The target is a HicB-like antitoxin of toxin-antitoxin system domain-containing protein from Pseudomonadota.

Target sequence: MLYPVYVHKDEDTAYGLTFPDFEGCFSAADEMQDIQRMAQEAVELHFDGEDLKLPKPSSPEQWLGDERFQDGFWLLIDIDTSKISPYQCQYVRVFGQTY

Starting minibinder sequence: SEKRRMYKGLGERLIRLARLTKKILDAGSPNAKIQAMNAVRKAVKIAKLMGSEKMLKQMEKLLEEMKKAKTAEEMKKVLDKVIEVIKKYAQ

Folding the sequences together gives this model.
């Protein structure tokens, strides 16, 4: 499923990744070729053990006025949602839907 | 047991989250403290699920330390302590 990811890089840092659809979810990648892998890992870890609903993807157009997203660029990242929904929801239910 | 294996898996993924969060802090991402706070909140939740009073007290103390943390270096030190506590109780 394609989600927008905001990418920012200062001169001497790794790429910073922000997921506007997943509140409090961030990632980082040392090189551009690592972005897909690091994005997938971050989203998997964000939802792990949480009773959180997987939101519908937004588009970058929805965020044009947001001051967080003024000095970088957007990517559409394919997130494998099959690794998030069936397995993690079972563990949440087994533990009484703990928060 | 099956519960023991489950707790080990949760601990390993929490260690991965803590390490990813340190990388994000090194990248200078805005609002990286939000994810650092969420990582320690998850550590508290896992300690509650495991029923370890000693682990819970340590994770709750680390949550308060993270709330007070102002710099990336301070936050990374808290995350390192979270990893150490997980390795002690959830391995």
């Amino acid at each position: 499923m394609l989600y927008p990811v905001y990418v920012h890089k200062d001169e001497d840092t790794a790429y910073g990744l922000t997921f506007p659809d997943f509140e409090g979810c961030f990632s980082a990648a040392d090189e551009m070729q690592d972005i897909q892998r690091m994005a997938q890992e971050a989203v998997e870890l964000h939802f792990d053990g949480e009773d959180l609903k997987l939101p519908k993807p937004s588009s970058p157009e929805q965020w044009l006025g947001d001051e967080r997203f003024q000095d970088g660029f957007w990517l559409l990242i394919d997130i494998d949602t099959s690794k998030i929904s069936p397995y993690q929801c079972q563990y949440v239910r087994v533990f009484g839907q703990t928060y | 047991s099956e519960k023991r294996r489950m707790y080990k898996g949760l601990g390993e993924r929490l260690i991965r989250l803590a390490r990813l969060t340190k990388k994000i802090l090194d990248a200078g991402s805005p609002n990286a403290k939000i994810q650092a706070m969420n990582a320690v909140r998850k550590a508290v939740k896992i300690a509650k699920l495991m029923g370890s009073e000693k682990m819970l007290k340590q994770m709750e103390k680390l949550l308060e330390e993270m709330k007070k943390a102002k710099t990336a270096e301070e936050m990374k030190k808290v995350l390192d302590k979270v990893i150490e506590v997980i390795k002690k109780y959830a391995q």

Every structure and every change in binding described here is a computed prediction, not a measurement.

## Mutant 1: Q35L

Problem: Gln35, in the binder's second helix, rests against the target's Phe26 and hydrogen bonds to its backbone. With the starting design as the baseline, what does Q35L do?

Solution: It gives a predicted loss, and the baseline stands. Leucine still touches Phe26, but its side chain cannot form the hydrogen bond. Elsewhere, binder Arg16 gains a salt bridge to target Glu44, while contacts with target Tyr91 and His46 drop away, so the missing bond to Phe26 need not be the cause.

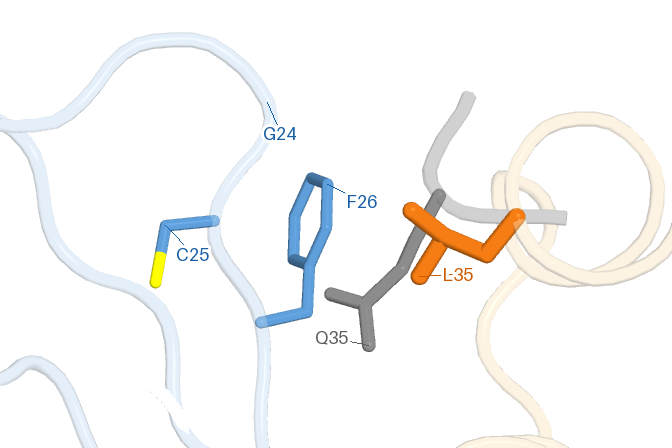
Q35L beside target Gly24, Cys25 and Phe26, with the old side chain in gray, the new one in orange and target residues in blue. Dashes in these pictures mark polar contacts in a single prediction; a bond that most other predictions lack is treated as absent in the text.

## Mutant 2: R13L

Problem: Arg13, in the binder's first helix, lies against the target's Asp48 and forms a salt bridge with it. How does R13L fare?

Solution: The predicted loss is large, and arginine stays. The mutant cannot be placed reliably on the target, so its contacts are unknown. Leucine probably fails because it offers no charge to pair with the aspartate.

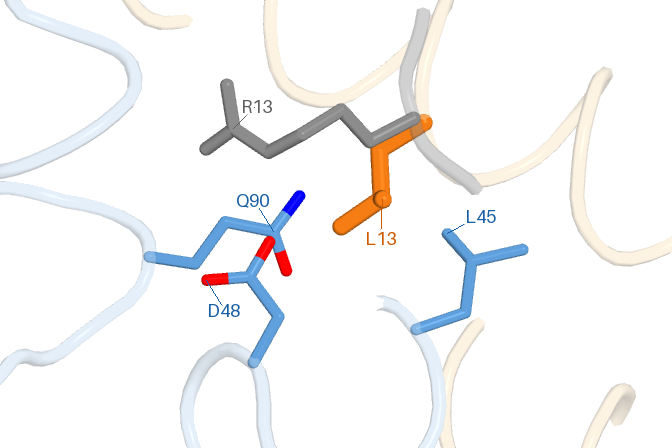
R13L with target Leu45, Asp48 and Gln90.

## Mutant 3: I24N

Problem: Ile24, in the binder's first helix, touches the target's Phe26 and Ser27. What follows from I24N?

Solution: The change is predicted to be harmless, but it is not adopted. Asparagine keeps both contacts and hydrogen bonds to the backbone of target Phe26 and Ala28, while binder Ile34 reaches target Gly24. The new bonds may only repay the cost of taking an amide out of water.

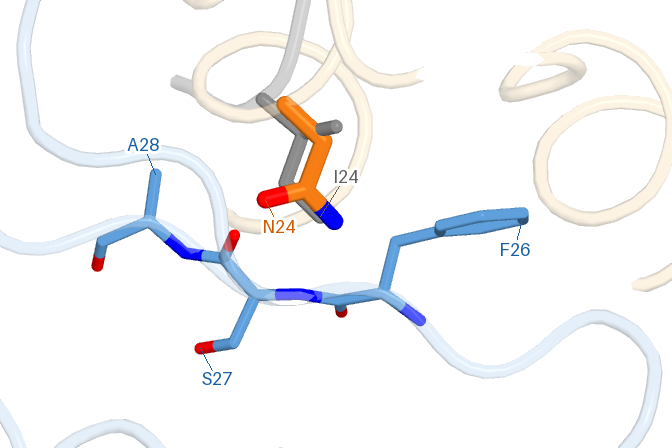
I24N beside target Phe26, Ser27 and Ala28.

## Mutant 4: L17V

Problem: Leu17, in the binder's first helix, meets Leu45 on a target helix. What is the effect of L17V?

Solution: A large predicted loss leaves the baseline as it is. Valine still touches Leu45, but the binder's hydrogen bonds to the backbone of target Phe26 and His46 disappear, and binder Met6 moves from target Tyr91 to Val94. A shorter side chain that branches close to the backbone may seat the helix less well.

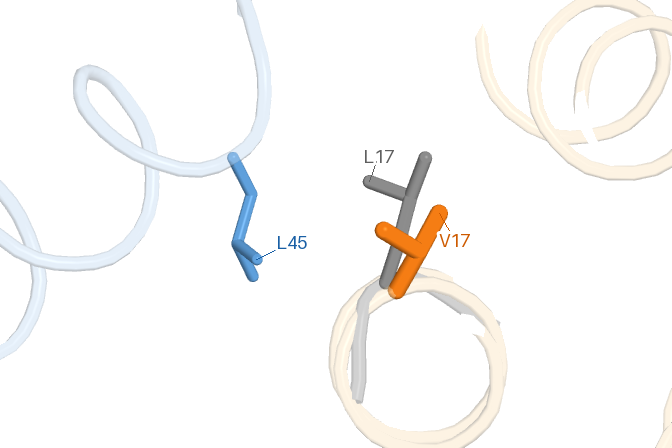
L17V against target Leu45.

## Mutant 5: R16P

Problem: Arg16, in the binder's first helix, forms a salt bridge with the target's Glu41 and leans on its Leu45. What happens with R16P?

Solution: It is predicted to be very harmful and is dropped. No dependable bound structure emerges. Proline removes the positive charge and lacks the backbone NH that a helix needs, so both the salt bridge and the local fold are likely to suffer.

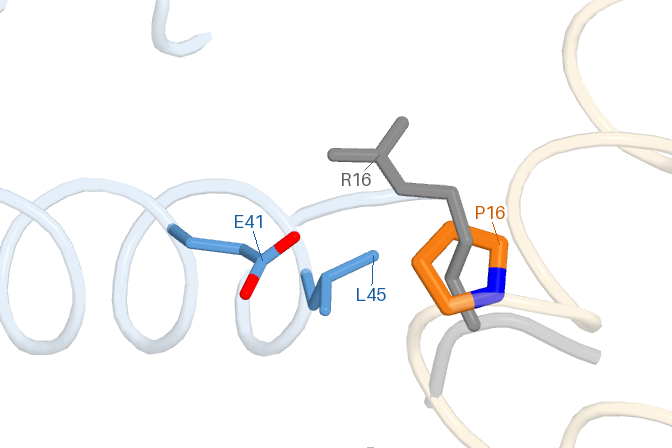
R16P near target Glu41 and Leu45.

## Mutant 6: R16Y

Problem: The same binder arginine, spanning target Glu41 and Leu45, becomes tyrosine in R16Y. How does this compare with the baseline?

Solution: The result is another large predicted loss, and Arg16 remains. Again the binding arrangement is uncertain. Tyrosine fits a helix far better than proline does, which suggests that arginine's charge and flexible reach matter in their own right.

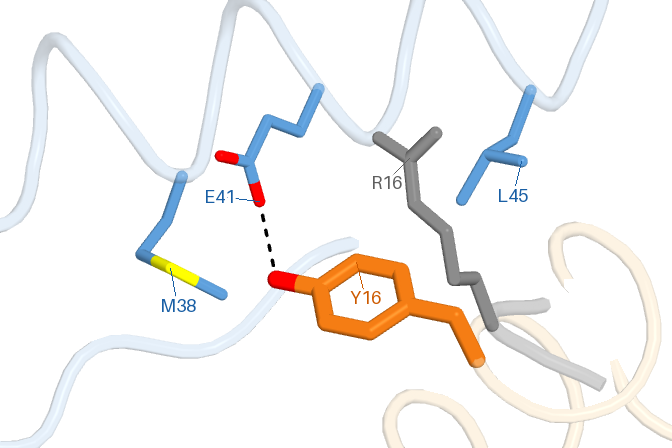
R16Y with target Met38, Glu41 and Leu45.

## Mutant 7: L17Q

Problem: Binder Leu17 makes a nonpolar contact with the target's Leu45. What does L17Q bring?

Solution: It brings a predicted loss and is set aside. Glutamine still reaches Leu45, and binder Arg13 gains a hydrogen bond to target Tyr91. However, binder Met6 leaves that tyrosine and binder Lys42 loses its bond to the backbone of target His46. A polar amide is probably a poorer partner for Leu45 than a hydrocarbon is.

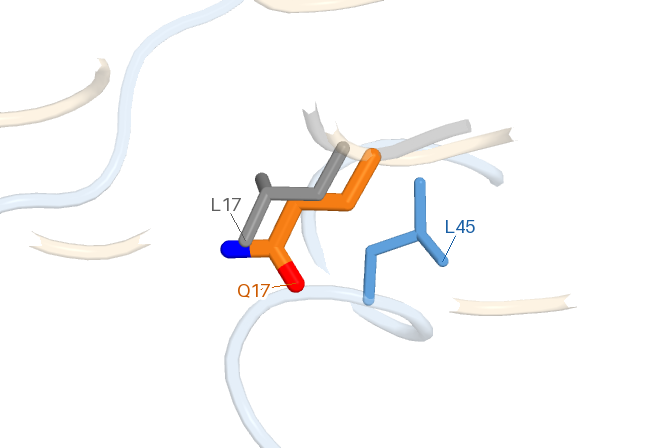
L17Q beside target Leu45.

## Mutant 8: L10I

Problem: Leu10, in the binder's first helix, only grazes the target's Asp48. What comes of L10I?

Solution: This is a predicted gain, and the mutant becomes the baseline. Ile10 settles against target Tyr91 and Phe95, and binder Met6 adds a contact with target Val94. Isoleucine is the same size as leucine, so its different branching seems to direct nonpolar surface toward the aromatic rings.

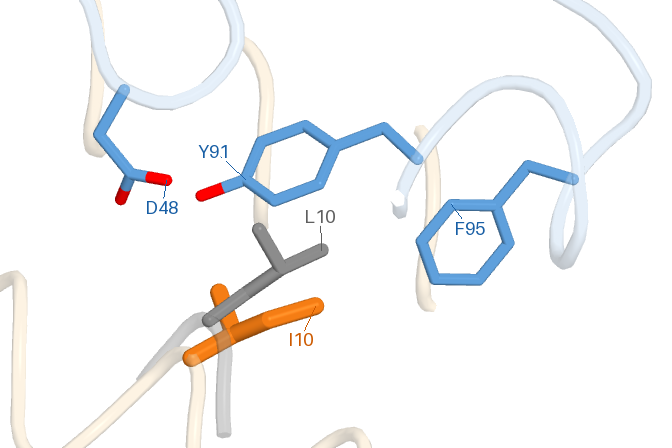
L10I with target Asp48, Tyr91 and Phe95.

## Mutant 9: I46L

Problem: In the baseline carrying L10I, Ile46 of the binder's second helix touches the target's Tyr91. How does I46L turn out?

Solution: It is predicted to be helpful and joins L10I in the baseline. Leu46 has no consistent contact with the target. Binder Asn31 gains one with target Phe26, but binder Tyr7 leaves target Phe95, and binder Ile10 leaves both Tyr91 and Phe95. These contacts do not explain the gain. Leucine's stronger preference for helices may steady the binder itself.

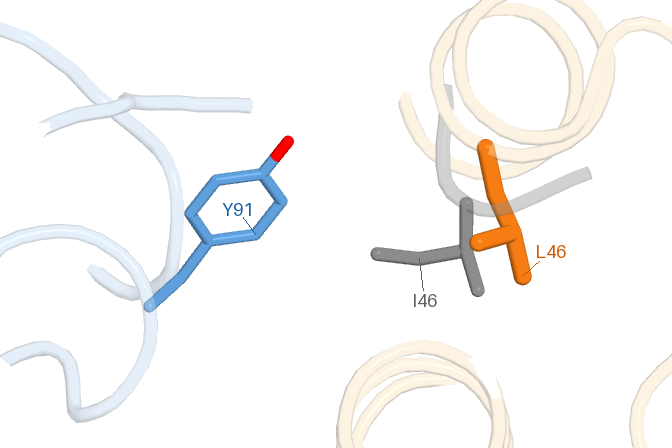
I46L near target Tyr91.

## Mutant 10: I24V

Problem: Binder Ile24 lies against Phe26 and Ser27 on a target strand. What happens when I24V removes a methyl group?

Solution: A predicted gain follows, and I24V is carried forward with L10I and I46L. Valine keeps both contacts, and the backbone of binder Ala27 now hydrogen bonds to target His8. Binder Lys23 gives up target Ala28 and its salt bridge to Asp30, and binder Asn31 leaves Phe26. The smaller side chain may let the end of the helix settle more comfortably on the strands.

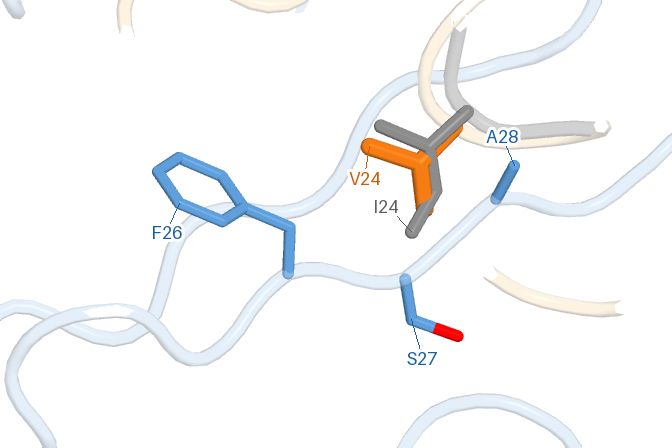
I24V beside target Phe26, Ser27 and Ala28.

## Mutant 11: K45R

Problem: In this baseline, Lys45 of the binder's second helix rests on the target's Tyr99 and hydrogen bonds to its backbone. What does K45R do?

Solution: Predicted binding is about the same, and lysine stays. Arginine forms a salt bridge with target Glu50 in place of the Tyr99 contacts, apparently an even trade.

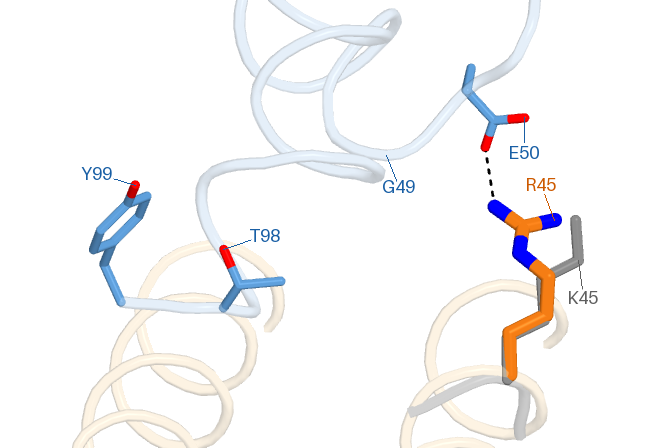
K45R with target Gly49, Glu50, Thr98 and Tyr99.

## Mutant 12: L17F

Problem: Binder Leu17 still sits against the target's Leu45. What is the outcome of L17F?

Solution: It is predicted to be harmless, though the baseline keeps leucine. The ring maintains the Leu45 contact, while binder Met6 shifts from target Phe95 to Val94 and binder Ile10 loses a contact with target Tyr99. Taken with valine and glutamine, this suggests that the position needs a nonpolar side chain with at least leucine's reach.

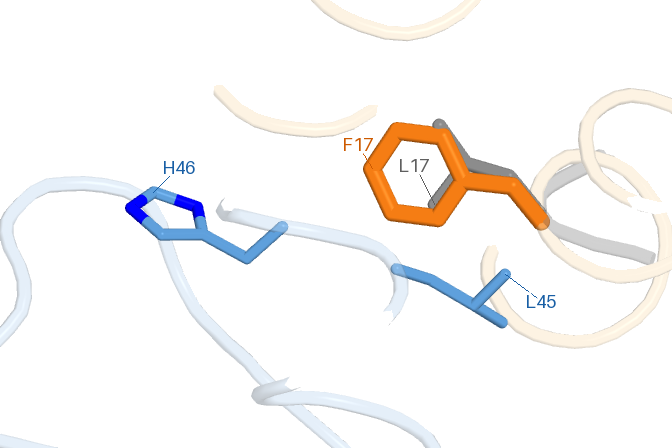
L17F beside target Leu45 and His46.

## Mutant 13: Q35M

Problem: Binder Gln35 touches the target's Phe26 and bonds to its backbone. How does Q35M fare?

Solution: The prediction is neutral, and Gln35 is retained. Methionine touches Phe26 without the hydrogen bond, and binder Ile10 leaves target Tyr99. The bond therefore looks dispensable here. An unbranched side chain may fit where leucine fits poorly, although the two changes are made on different baselines.

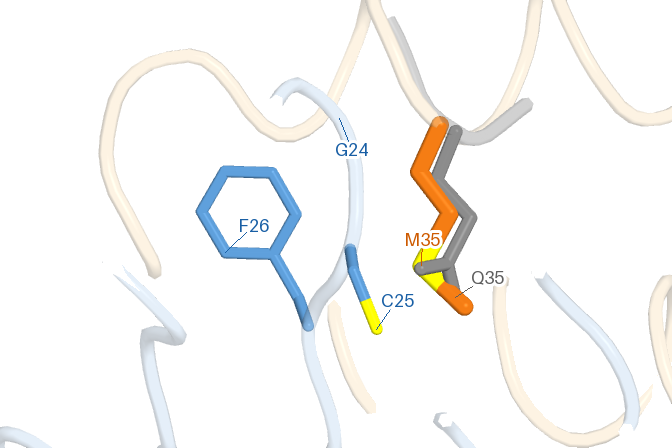
Q35M with target Gly24, Cys25 and Phe26.

## Mutant 14: S29V

Problem: Ser29, in the loop after the binder's first helix, touches the target's Phe26. What results from S29V?

Solution: There is no clear predicted gain or loss, so serine stays. Valine contacts target Gly16 as well as Phe26, and binder Ile10 and Arg13 engage target Tyr91. The bond from binder Ala27 to target His8 is lost, which may cancel these additions.

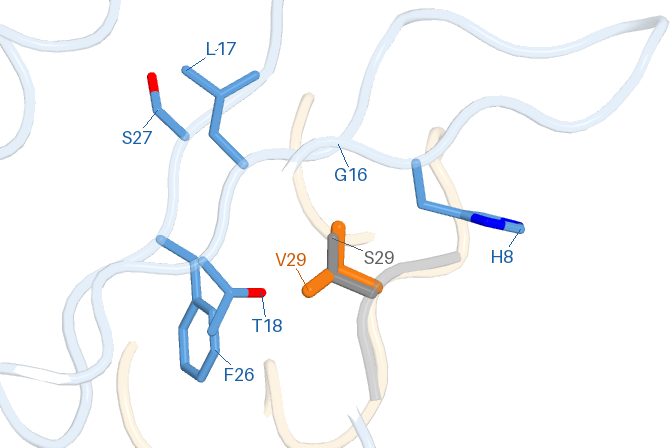
S29V among target His8, Gly16, Leu17, Thr18, Phe26 and Ser27.

## Mutant 15: K45Q

Problem: Binder Lys45 lies against the target's Tyr99 and bonds to its backbone. What is the effect of K45Q?

Solution: The change is predicted to be harmless and is not kept. Glutamine touches Tyr99 without the hydrogen bond, binder Ile10 leaves that tyrosine, and binder Arg41 gains a salt bridge to target Glu50. A positive charge at binder position 45 appears optional.

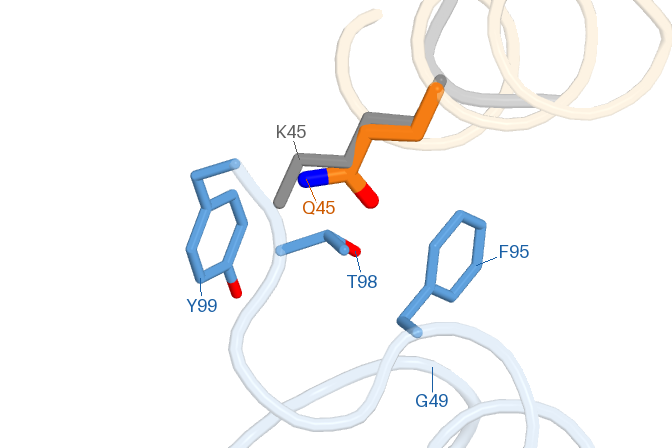
K45Q with target Gly49, Phe95, Thr98 and Tyr99.

## Mutant 16: L17V

Problem: With L10I, I46L and I24V in place, binder Leu17 continues to meet the target's Leu45. What does L17V do in this setting?

Solution: It is predicted to be harmful, though less severely than on the starting design, and Leu17 remains. Valine touches Leu45, but binder Lys42 again loses its bond to the backbone of target His46. The repeated loss supports the idea that valine is too short or too awkward in this helix.

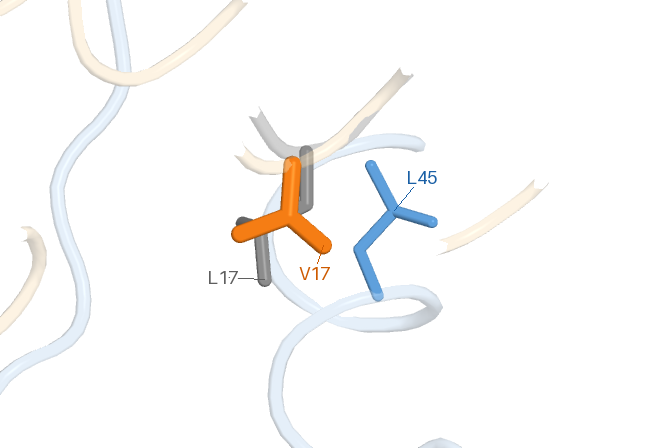
L17V next to target Leu45.

## Mutant 17: M6Q

Problem: Met6, early in the binder's first helix, contacts the target's Tyr91 and Phe95. What follows from M6Q?

Solution: Predicted binding hardly moves, and the baseline is unchanged. Glutamine makes no lasting contact with the target, which suggests that methionine's contacts with these rings contribute little.

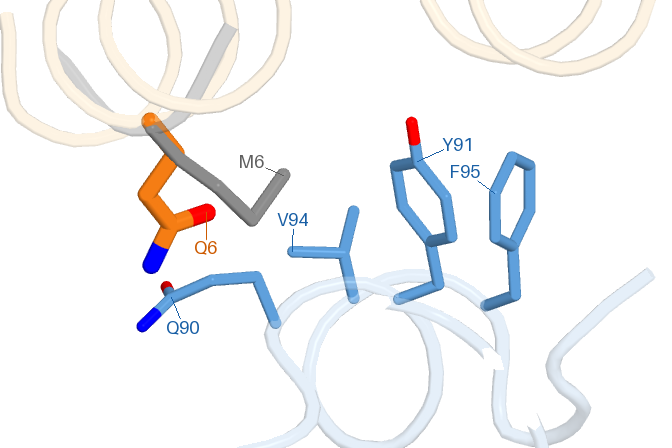
M6Q with target Gln90, Tyr91, Val94 and Phe95.

## Mutant 18: K3R

Problem: Lys3, near the start of the binder's first helix, leans on the target's Phe95. How does K3R compare?

Solution: It is predicted to be neutral, so lysine stays. Arginine also rests on Phe95, and either long, positive side chain seems to serve. Binder Ile10 gains a contact with target Tyr91, and binder Arg13 engages target Leu45 and Tyr91, without evident benefit.

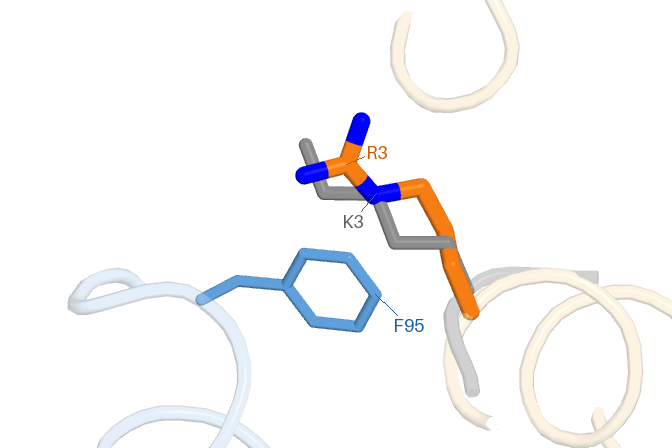
K3R beside target Phe95.

## Mutant 19: R16P

Problem: In the current baseline, binder Arg16 still pairs with the target's Glu41 and touches its Leu45. What does R16P do here?

Solution: It causes a large predicted loss and is not adopted. This time a bound structure is modelled, with proline touching Leu45 but no salt bridge, and binder Ile10 and Lys45 no longer resting against target Tyr99. Lost charge and a distorted helix remain the likely causes.

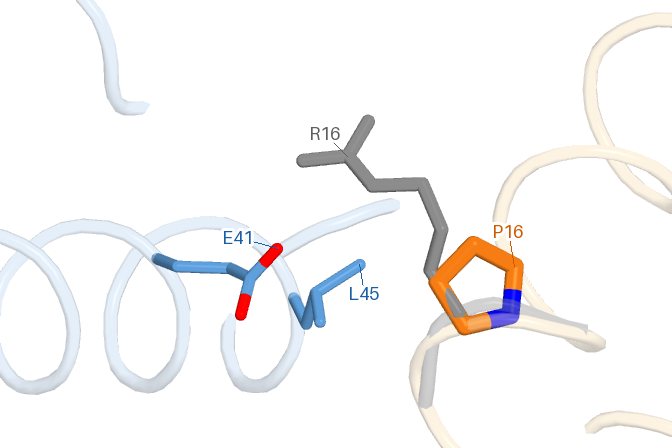
R16P with target Glu41 and Leu45.

## The resulting design

The best design overall is mutant 10, which carries L10I, I46L and I24V. Together they give a large predicted gain over the start, and the interface is modelled with confidence.

Final sequence: SEKRRMYKGIGERLIRLARLTKKVLDAGSPNAKIQAMNAVRKAVKLAKLMGSEKMLKQMEKLLEEMKKAKTAEEMKKVLDKVIEVIKKYAQ

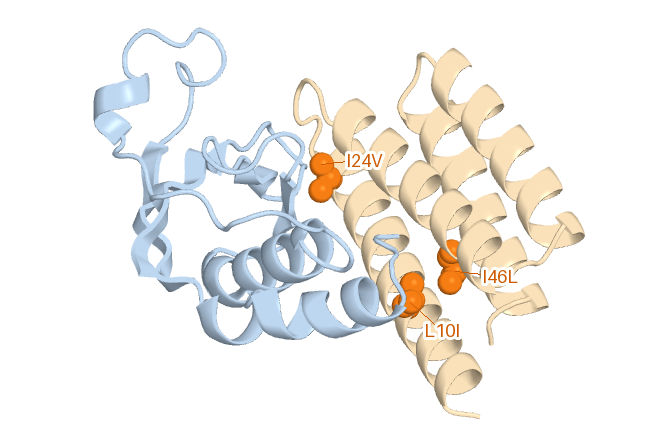
The whole final complex, with the target in pale blue, the binder in pale orange and the side chains changed by L10I, I24V and I46L as orange spheres.

## What this target wants from a binder

The predictions favor a first helix that covers the target's Leu45 and pairs with the acidic residues on either side. Binder Arg13 meets target Asp48, binder Arg16 meets target Glu41, and binder position 17 needs a sizeable nonpolar side chain, either leucine or phenylalanine. From the second helix, binder Lys42 bonds to the backbone of target Leu45, His46 and Asp48 and pairs with Glu50, although no mutant tests its importance.

Modest differences in shape account for the predicted gains. The favored binder residues are isoleucine at 10, which ends up against target Tyr99, valine at 24, against target Phe26 and Ser27, and leucine at 46, which may act through the binder's own fold. Position 35 accepts unbranched glutamine or methionine beside target Phe26. Binder positions 3, 6, 29 and 45 tolerate the changes tried, and extra contacts alone do not ensure a predicted gain.

On the binder, the predictions argue against giving up the arginine at 13 or 16, putting proline in the middle of the first helix, or making position 17 shorter or polar. Leucine at 35 is also disfavored, at least on the starting design.